# Fitting a nanobody to a phage protein

The site on this phage protein posed a mixed chemical problem. Its strands displayed phenylalanines and isoleucines close to glutamates, with aspartates in the neighbouring loops. A binder had to cover the nonpolar surface while leaving the carboxylates in contact with water or a polar partner.

Target sequence: MKNLEELKNRAIESGFKYAYGRFEEEVTPPHLIVTSPESDNFSADDKVFLKVNSLILELTTIKKDLEIENKIEENILYDVVWSKEETNIDDENVYNVSYFFEI

Starting nanobody: QVQLQESGGGLVQAGGSLRLSCAASGTTIKNSGAGWYRQAPGKERELVAGISFFGSTGYADSVKGRFTISRDNAKNTVYLQMNSLKPEDTAVYYCAVIRYLPDRRGEFEKYWGQGTQVTVSS

This is the structural model for those sequences.
């Protein structure tokens, strides 16, 4: 995976509702949101301080769904090293899986 | 409450080594970004070394090859190994941690330590 455009294309081709940062409207699960913590949280001048983009791909579902997780891992994140964290978001009655990776 | 406690600073002769530690409490640093900044008298704070939440590292040109950032998730601690120290490395060194908030999707918080003095004598 080379860049955010390729990530977006893989997500859309896999049939996911997808946004960078946030959706402009309410979107029902399942959906994907991607964020990039490094773009705003470490100062960088013209020197490339970190040569990789650290990304978080967040899957939101109504309940834990291994089939959807496998689809992401096999069809979107198949050529990157990733880790994941999972939690219920009780206030919203949804399940969240966050995939951490670099491109 | 997230707190970062820095240690390991002090006085050292040029050519010497120091290891700075940044112990985090109130959060885990697993899947967190971290960095070391420094500020010399009369100068702006500058980023010296960073480590991404997946473990990729980056360095300012002035310290590349001499400094190494690392993270120990079991000890919840970020390190800066400083070798071949020069008088120009004299500064207050600050740790910063960027914490991902998994229950608030897409949100991050940045925390700072109070700083530790490093003084390199010629």
């Amino acid at each position: 995976m080379k860049n955010l455009e390729e990530l977006k294309n893989r997500a859309i081709e896999s049939g996911f509702k997808y946004a960078y940062g946030r959706f402009e409207e309410e979107v029902t699960p399942p959906h994907l949101i991607v964020t990039s913590p490094e773009s705003d949280n470490f100062s960088a001048d013209d020197k490339v301080f970190l040569k990789v983009n650290s990304l978080i791909l967040e899957l939101t579902t109504i309940k834990k769904d291994l089939e959807i997780e496998n689809k992401i891992e096999e069809n979107i994140l198949y050529d990157v090293v990733w880790s994941k964290e999972e939690t219920n978001i009780d206030d919203e009655n949804v399940y969240n899986v966050s995939y951490f990776f670099e491109i | 409450q997230v707190q970062l406690q820095e240690s390991g600073g002090g006085l050292v002769q040029a050519g010497g080594s120091l290891r700075l530690s940044c112990a985090a409490s109130g959060t885990t640093i697993k899947n967190s970004g971290a960095g070391w900044y420094r500020q010399a008298p009369g100068k702006e704070r500058e980023l010296v070394a960073g480590i991404s939440f997946f473990g990729s590292t980056g360095y300012a040109d002035s310290v590349k090859g001499r400094f190494t950032i690392s993270r120990d998730n079991a000890k919840n601690t970020v390190y800066l190994q400083m070798n071949s120290l020069k008088p120009e490395d004299t500064a207050v060194y600050y740790c910063a941690v960027i914490r991902y908030l998994p229950d608030r999707r897409g949100e991050f918080e940045k925390y700072w330590g109070q700083g530790t003095q490093v003084t390199v004598s010629s």

Numbering runs sequentially along each chain and follows no antibody scheme. All structures and changes in binding described here were computed, and none was checked by experiment.

In the starting model, the binder's CDR2 residues F53 and F54 covered strand surface around target F100 and V81, respectively. In CDR3, binder Y100 and F108 flanked target I56, while framework residue L47 rested against target F42 and F49. Each candidate was built from the best design so far and compared with it.

## S56→M + G58→E + F108→I

The candidate S56→M + G58→E + F108→I was a poorer predicted binder and was set aside. Binder S56 had hydrogen-bonded to target E102, G58 had grazed target F49 and L50, and F108 had covered target P37 and I56. The new complex could not be modelled reliably, so no contacts were available to explain the decline.

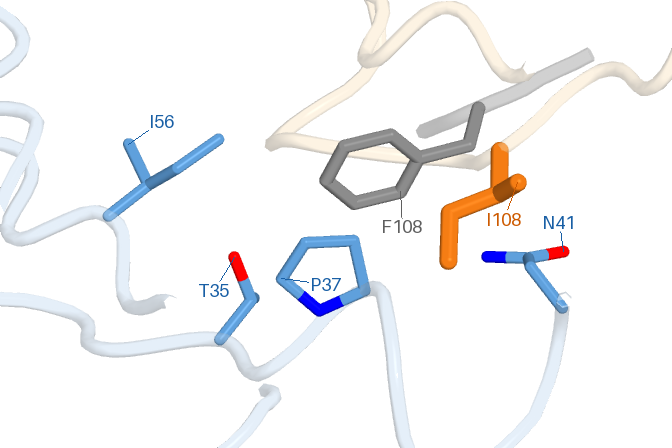
F108→I laid onto the earlier design's pose, with the old side chain gray, the new one orange and target T35, P37, N41 and I56 blue. Each close-up shows one of several predicted models, with close polar atoms joined by dashes; the text counts only contacts that most of the models share.

## F54→L

F54→L was expected to enhance affinity and was kept. The binder's phenylalanine had leaned against target V81, W82 and E102. Leucine gave up W82 but reached target F100 and F101, and its backbone hydrogen-bonded to E102. The smaller, more flexible side chain probably fitted these strands more closely. Elsewhere, binder R99 gained a salt bridge with target E85.

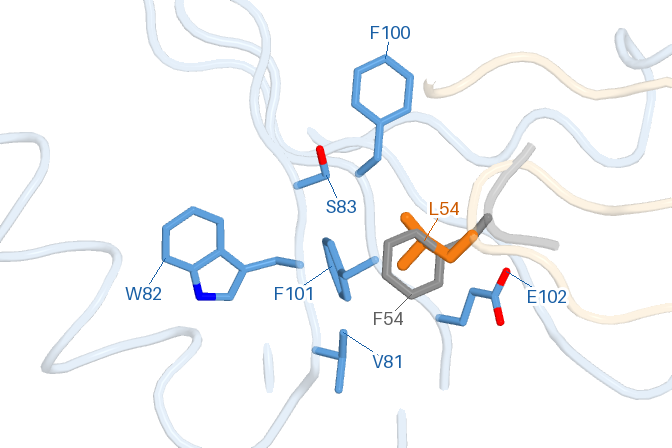
F54→L beside target V81, W82, F100, F101 and E102.

## Y59→E

Y59→E left predicted affinity about the same and was not adopted. Tyrosine and glutamate both only brushed target F49, suggesting that this binder position was too peripheral for ring or charge to matter much.

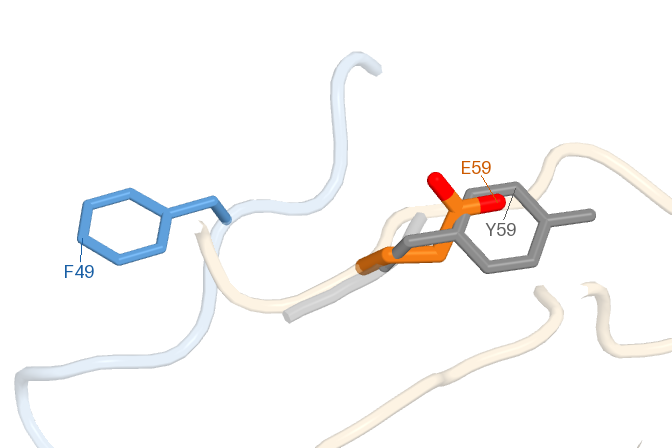
Y59→E near target F49.

## I51→L

With I51→L, no real change in affinity was expected, and isoleucine stayed. It had made no lasting contact with the target, and leucine merely skimmed target F42. Binder L54 lost its backbone hydrogen bond to target E102, apparently at little cost.

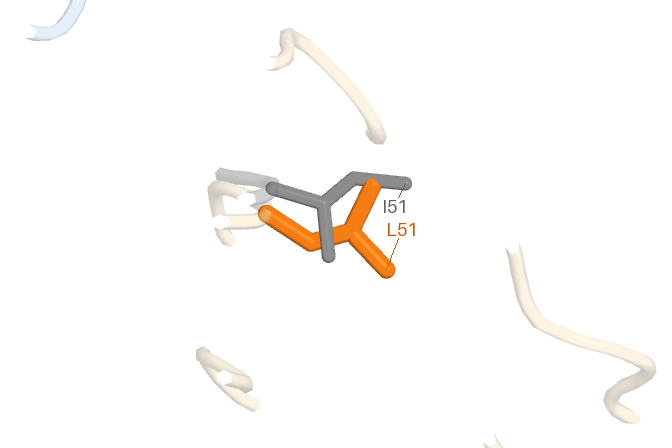
I51→L, with no target residue close enough to be drawn.

## A34→T

A34→T gave an equally good predicted binder and was not retained. Like alanine, threonine sat at the fringe of target F42, and its added hydroxyl found no partner on the target.

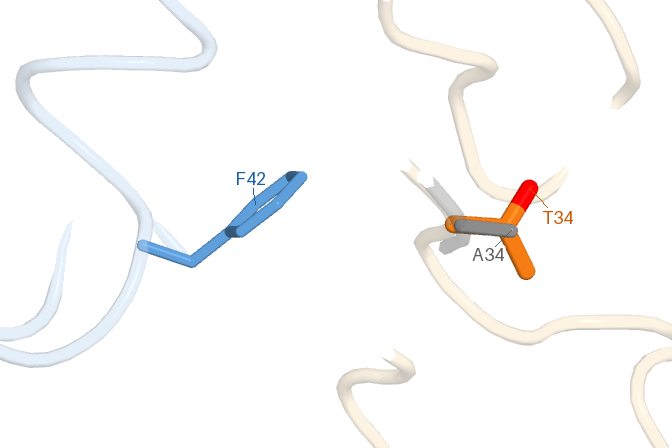
A34→T near target F42.

## G33→R + Y59→E + R99→K

Together, G33→R + Y59→E + R99→K made a better predicted binder, and all were carried forward. Binder G33 had hardly reached target F42. Arginine lay along target D40 and F42, formed a salt bridge with D40 and hydrogen-bonded to the backbone of D40 and N41. Its long chain and guanidinium tip suited a loop offering both a ring and oxygen acceptors.

Binder K99 preserved the salt bridge with target E85, and E59 remained peripheral. R33 was therefore the likeliest contributor, although it was not tested alone.

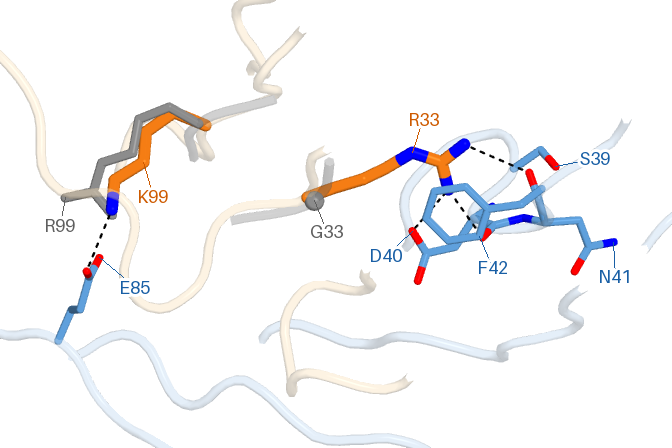
G33→R and R99→K with target D40, N41, F42 and E85.

## R33→Y + D103→N + F108→L

R33→Y + D103→N + F108→L was expected to reduce affinity sharply and was discarded. Binder Y33 met target P37, F42 and L50 and hydrogen-bonded to target S54, but arginine's bonds to the D40 loop disappeared. Binder L108 kept target P37 and reached N41 while losing T35 and I56. Binder N103 only grazed target E58, where aspartate had held no lasting contact. The whole pose moved, perhaps because two anchors had changed at once.

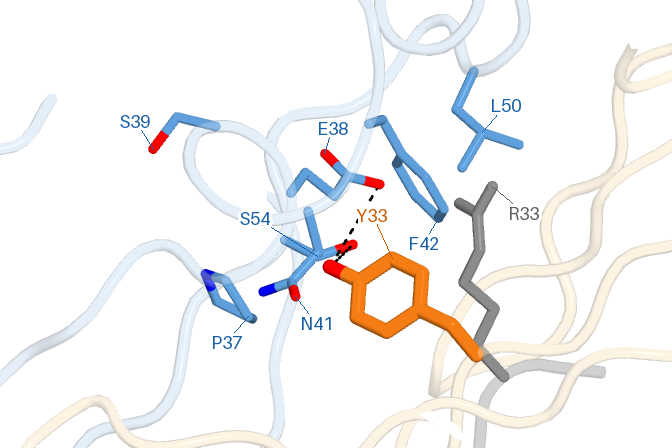
R33→Y among target P37, N41, F42, L50 and S54.

## K99→N + P102→R

The pair K99→N + P102→R yielded a poorer predicted binder and was dropped. Short, neutral N99 in the binder lost the salt bridge with target E85. Binder R102 took over that partner, giving up proline's contact with target T87, while binder R33 lost its salt bridge with target D40. Supplying the charge from another position apparently did not make up for these losses.

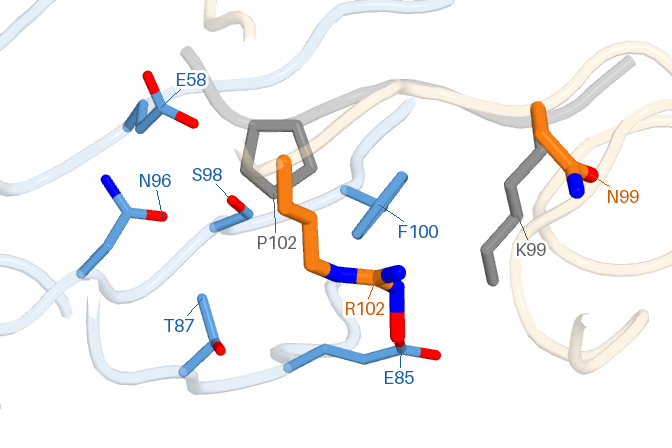
K99→N and P102→R near target E85 and T87.

## S56→R + G106→P

S56→R + G106→P was expected to enhance affinity and became the best design so far. By then, binder S56 only skirted target L50, V52 and E102. Arginine was long enough to form a salt bridge with E102 and a hydrogen bond to the backbone of target K51. Binder G106 had brushed target T35, whereas proline made no persistent contact. It may have stiffened CDR3, but the two effects were not separated.

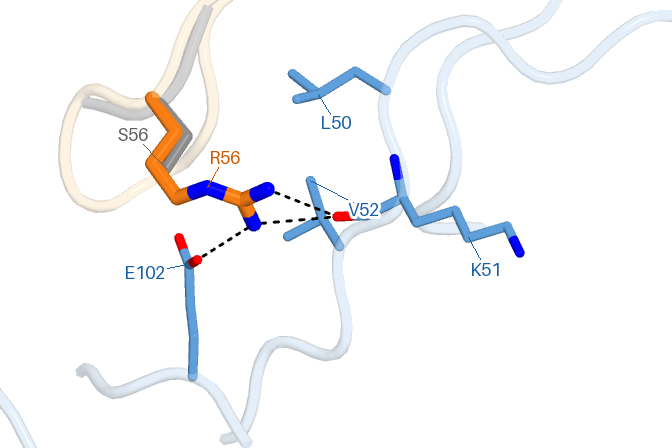
S56→R beside target L50, K51, V52 and E102.

## L54→V + K99→I + E107→Y

Affinity was expected to fall with L54→V + K99→I + E107→Y, so the edits were not kept. Binder V54 retained leucine's contacts with target F100, F101 and E102. Binder Y107 hydrogen-bonded to the backbone of target G21, which glutamate had only approached, and rested on target T35. Binder I99, however, could not pair with target E85. That lost salt bridge was a plausible cause, since the other candidate lacking a positive charge at 99 had also declined.

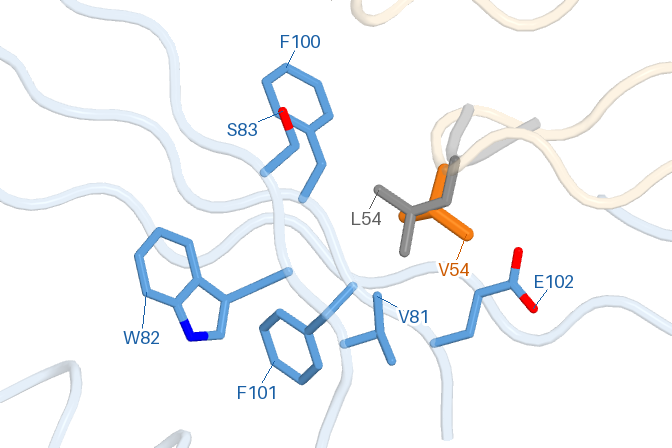
L54→V beside target V81, F100, F101 and E102.

## I51→F + F108→Y

I51→F + F108→Y produced a poorer predicted binder and was rejected. Binder position 51 stayed marginal to target F42. Binder Y108 kept phenylalanine's contacts with target S36, P37 and I56 and hydrogen-bonded to target T35, which binder Y100 no longer touched. These small differences did not clearly explain the outcome.

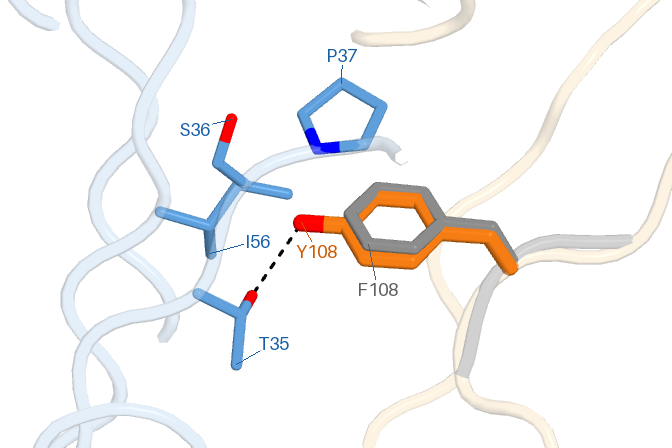
F108→Y with target T35, S36, P37 and I56.

## I51→F + Y100→N

The combination I51→F + Y100→N was expected to reduce affinity and went no further. Binder N100 still hydrogen-bonded to target E58 and touched target I56 and F100, but lost tyrosine's reach to T35 and S98. A small amide probably covered the strands less well than a ring. Binder F51, again barely within reach of target F42, may have shared the blame.

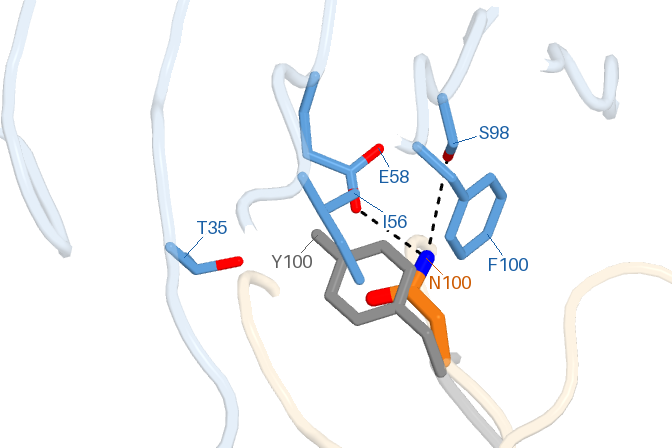
Y100→N among target T35, I56, E58, S98 and F100.

## G50→I

On its own, G50→I gave a much poorer predicted binder, so glycine remained. Binder G50 had lain just within reach of target F42, F49 and L50. Isoleucine pressed against target D46, F49 and L50, while binder R33 left target D40 and paired with D46. The added bulk seemed to disturb the fit of this target loop, despite making new hydrophobic contacts.

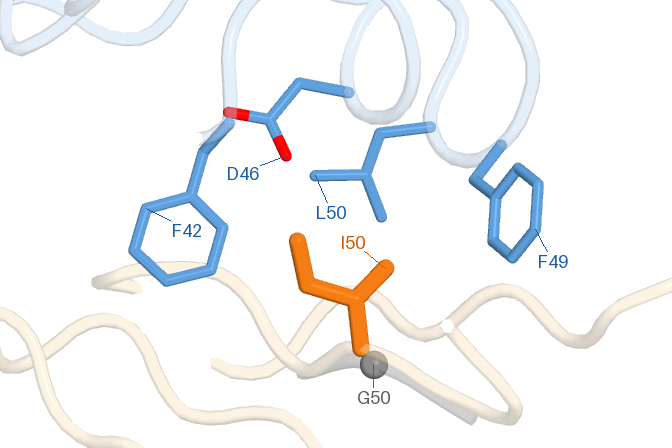
G50→I facing target F42, D46, F49 and L50.

## F53→Y + L54→Q + F108→G

A large loss of affinity was expected from F53→Y + L54→Q + F108→G, which was abandoned. Binder Y53 stayed on target F100 but traded target S54 for P37. Binder Q54 kept leucine's neighbours and added hydrogen bonds to target S54 and the F101 backbone. Binder G108 lost all of the ring's contacts with target T35, S36, P37 and I56. Uncovering that patch was a likely cost, as was placing an amide against nonpolar residues.

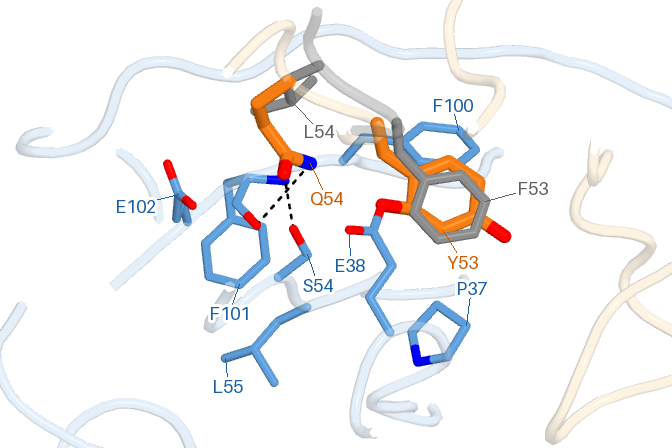
F53→Y and L54→Q near target P37, S54, F100, F101 and E102.

## L54→I + D103→S

The candidate L54→I + D103→S was a better predicted binder, and both edits were retained. Binder I54 kept target F100 and E102 but released F101. Binder D103 had rested against target I89, whereas serine hydrogen-bonded through its backbone to target E58. Binder Y100 and P102 also settled against E58, and binder R104 gained a salt bridge with target E92. Removing a negative charge may have let CDR3 approach these glutamates, though neither edit was tested separately.

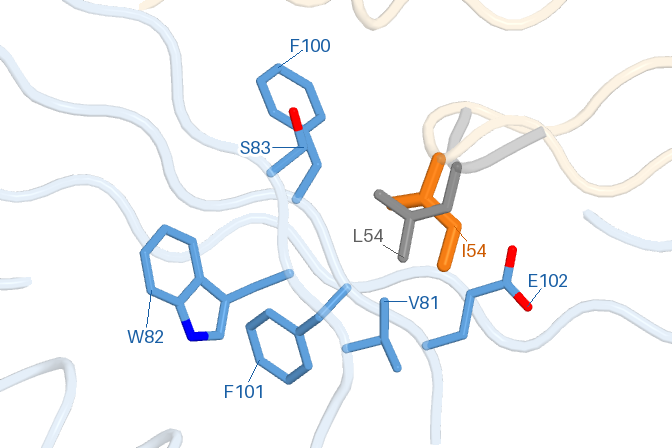
L54→I beside target V81, F100, F101 and E102.

## I51→F + G58→L

I51→F + G58→L was expected to reduce affinity and was not carried forward. Binder position 51 exchanged a glancing contact with target F42 for one with F49. Binder L58 lay against target V48, F49 and V52, where glycine had only skimmed F49 and L50. Binder R33 again left target D40, this time for E38. The resemblance to G50→I suggested that bulk here rearranged the interface, although F51 could also have contributed.

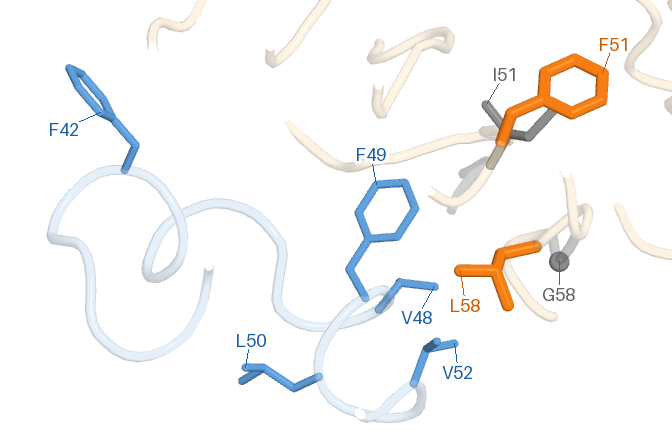
I51→F and G58→L near target F42, V48, F49, L50 and V52.

## R104→E

R104→E was neither a better nor a poorer predicted binder, and arginine was kept. Binder R104 had formed salt bridges with target E26 and E92, and glutamate put a like charge beside both. The contacts did not explain this tolerance, although water can screen exposed charges.

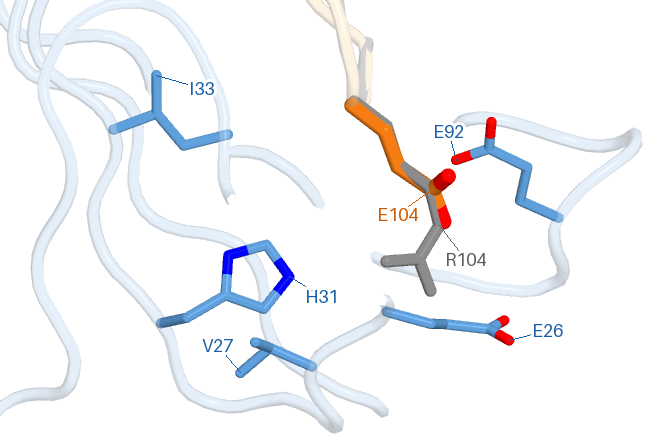
R104→E near target E26 and E92.

## The resulting design

The best design overall carried G33→R + F54→I + S56→R + Y59→E + R99→K + D103→S + G106→P. It was a far better predicted binder than the starting nanobody, and its interface was modelled with confidence.

Final nanobody: QVQLQESGGGLVQAGGSLRLSCAASGTTIKNSRAGWYRQAPGKERELVAGISFIGRTGEADSVKGRFTISRDNAKNTVYLQMNSLKPEDTAVYYCAVIKYLPSRRPEFEKYWGQGTQVTVSS

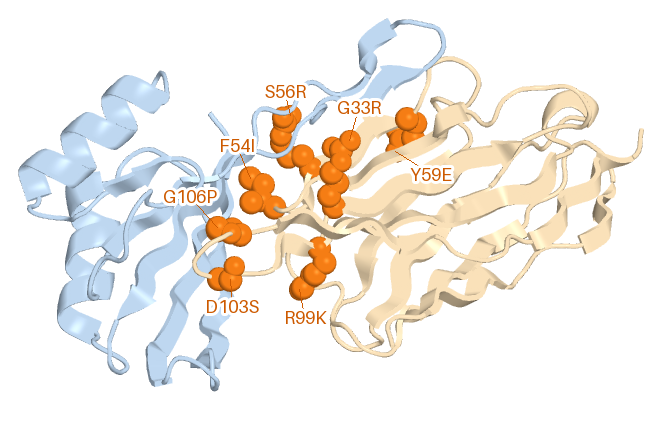
The whole final complex, with the target pale blue, the binder pale orange and side chains that differ from the start as orange spheres.

## What this target wants from a binder

The predictions favored a hydrophobic centre bordered by well-placed positive charges. At the centre, binder F53 and a leucine or isoleucine at 54 covered target F100. Binder Y100 spanned target I56 and F100 while hydrogen-bonding to E58, and F108 covered target T35 to P37 and I56. Every candidate that replaced one of these rings was a poorer predicted binder, though always with other edits present.

Around that centre, the favored designs paired binder R33 with target D40, R56 with target E102, and lysine or arginine at 99 with target E85. They also had a small, neutral residue at binder position 103, near target E58. Charge was not decisive everywhere, since binder position 104 tolerated reversal and 59 accepted glutamate.

The predictions argued against bulk at binder G50 and, less directly, against replacing G58 or putting phenylalanine at 51. Above all, they disfavored new contacts that came at the expense of the arginine on the target's D40 loop or the aromatic cover on its strands.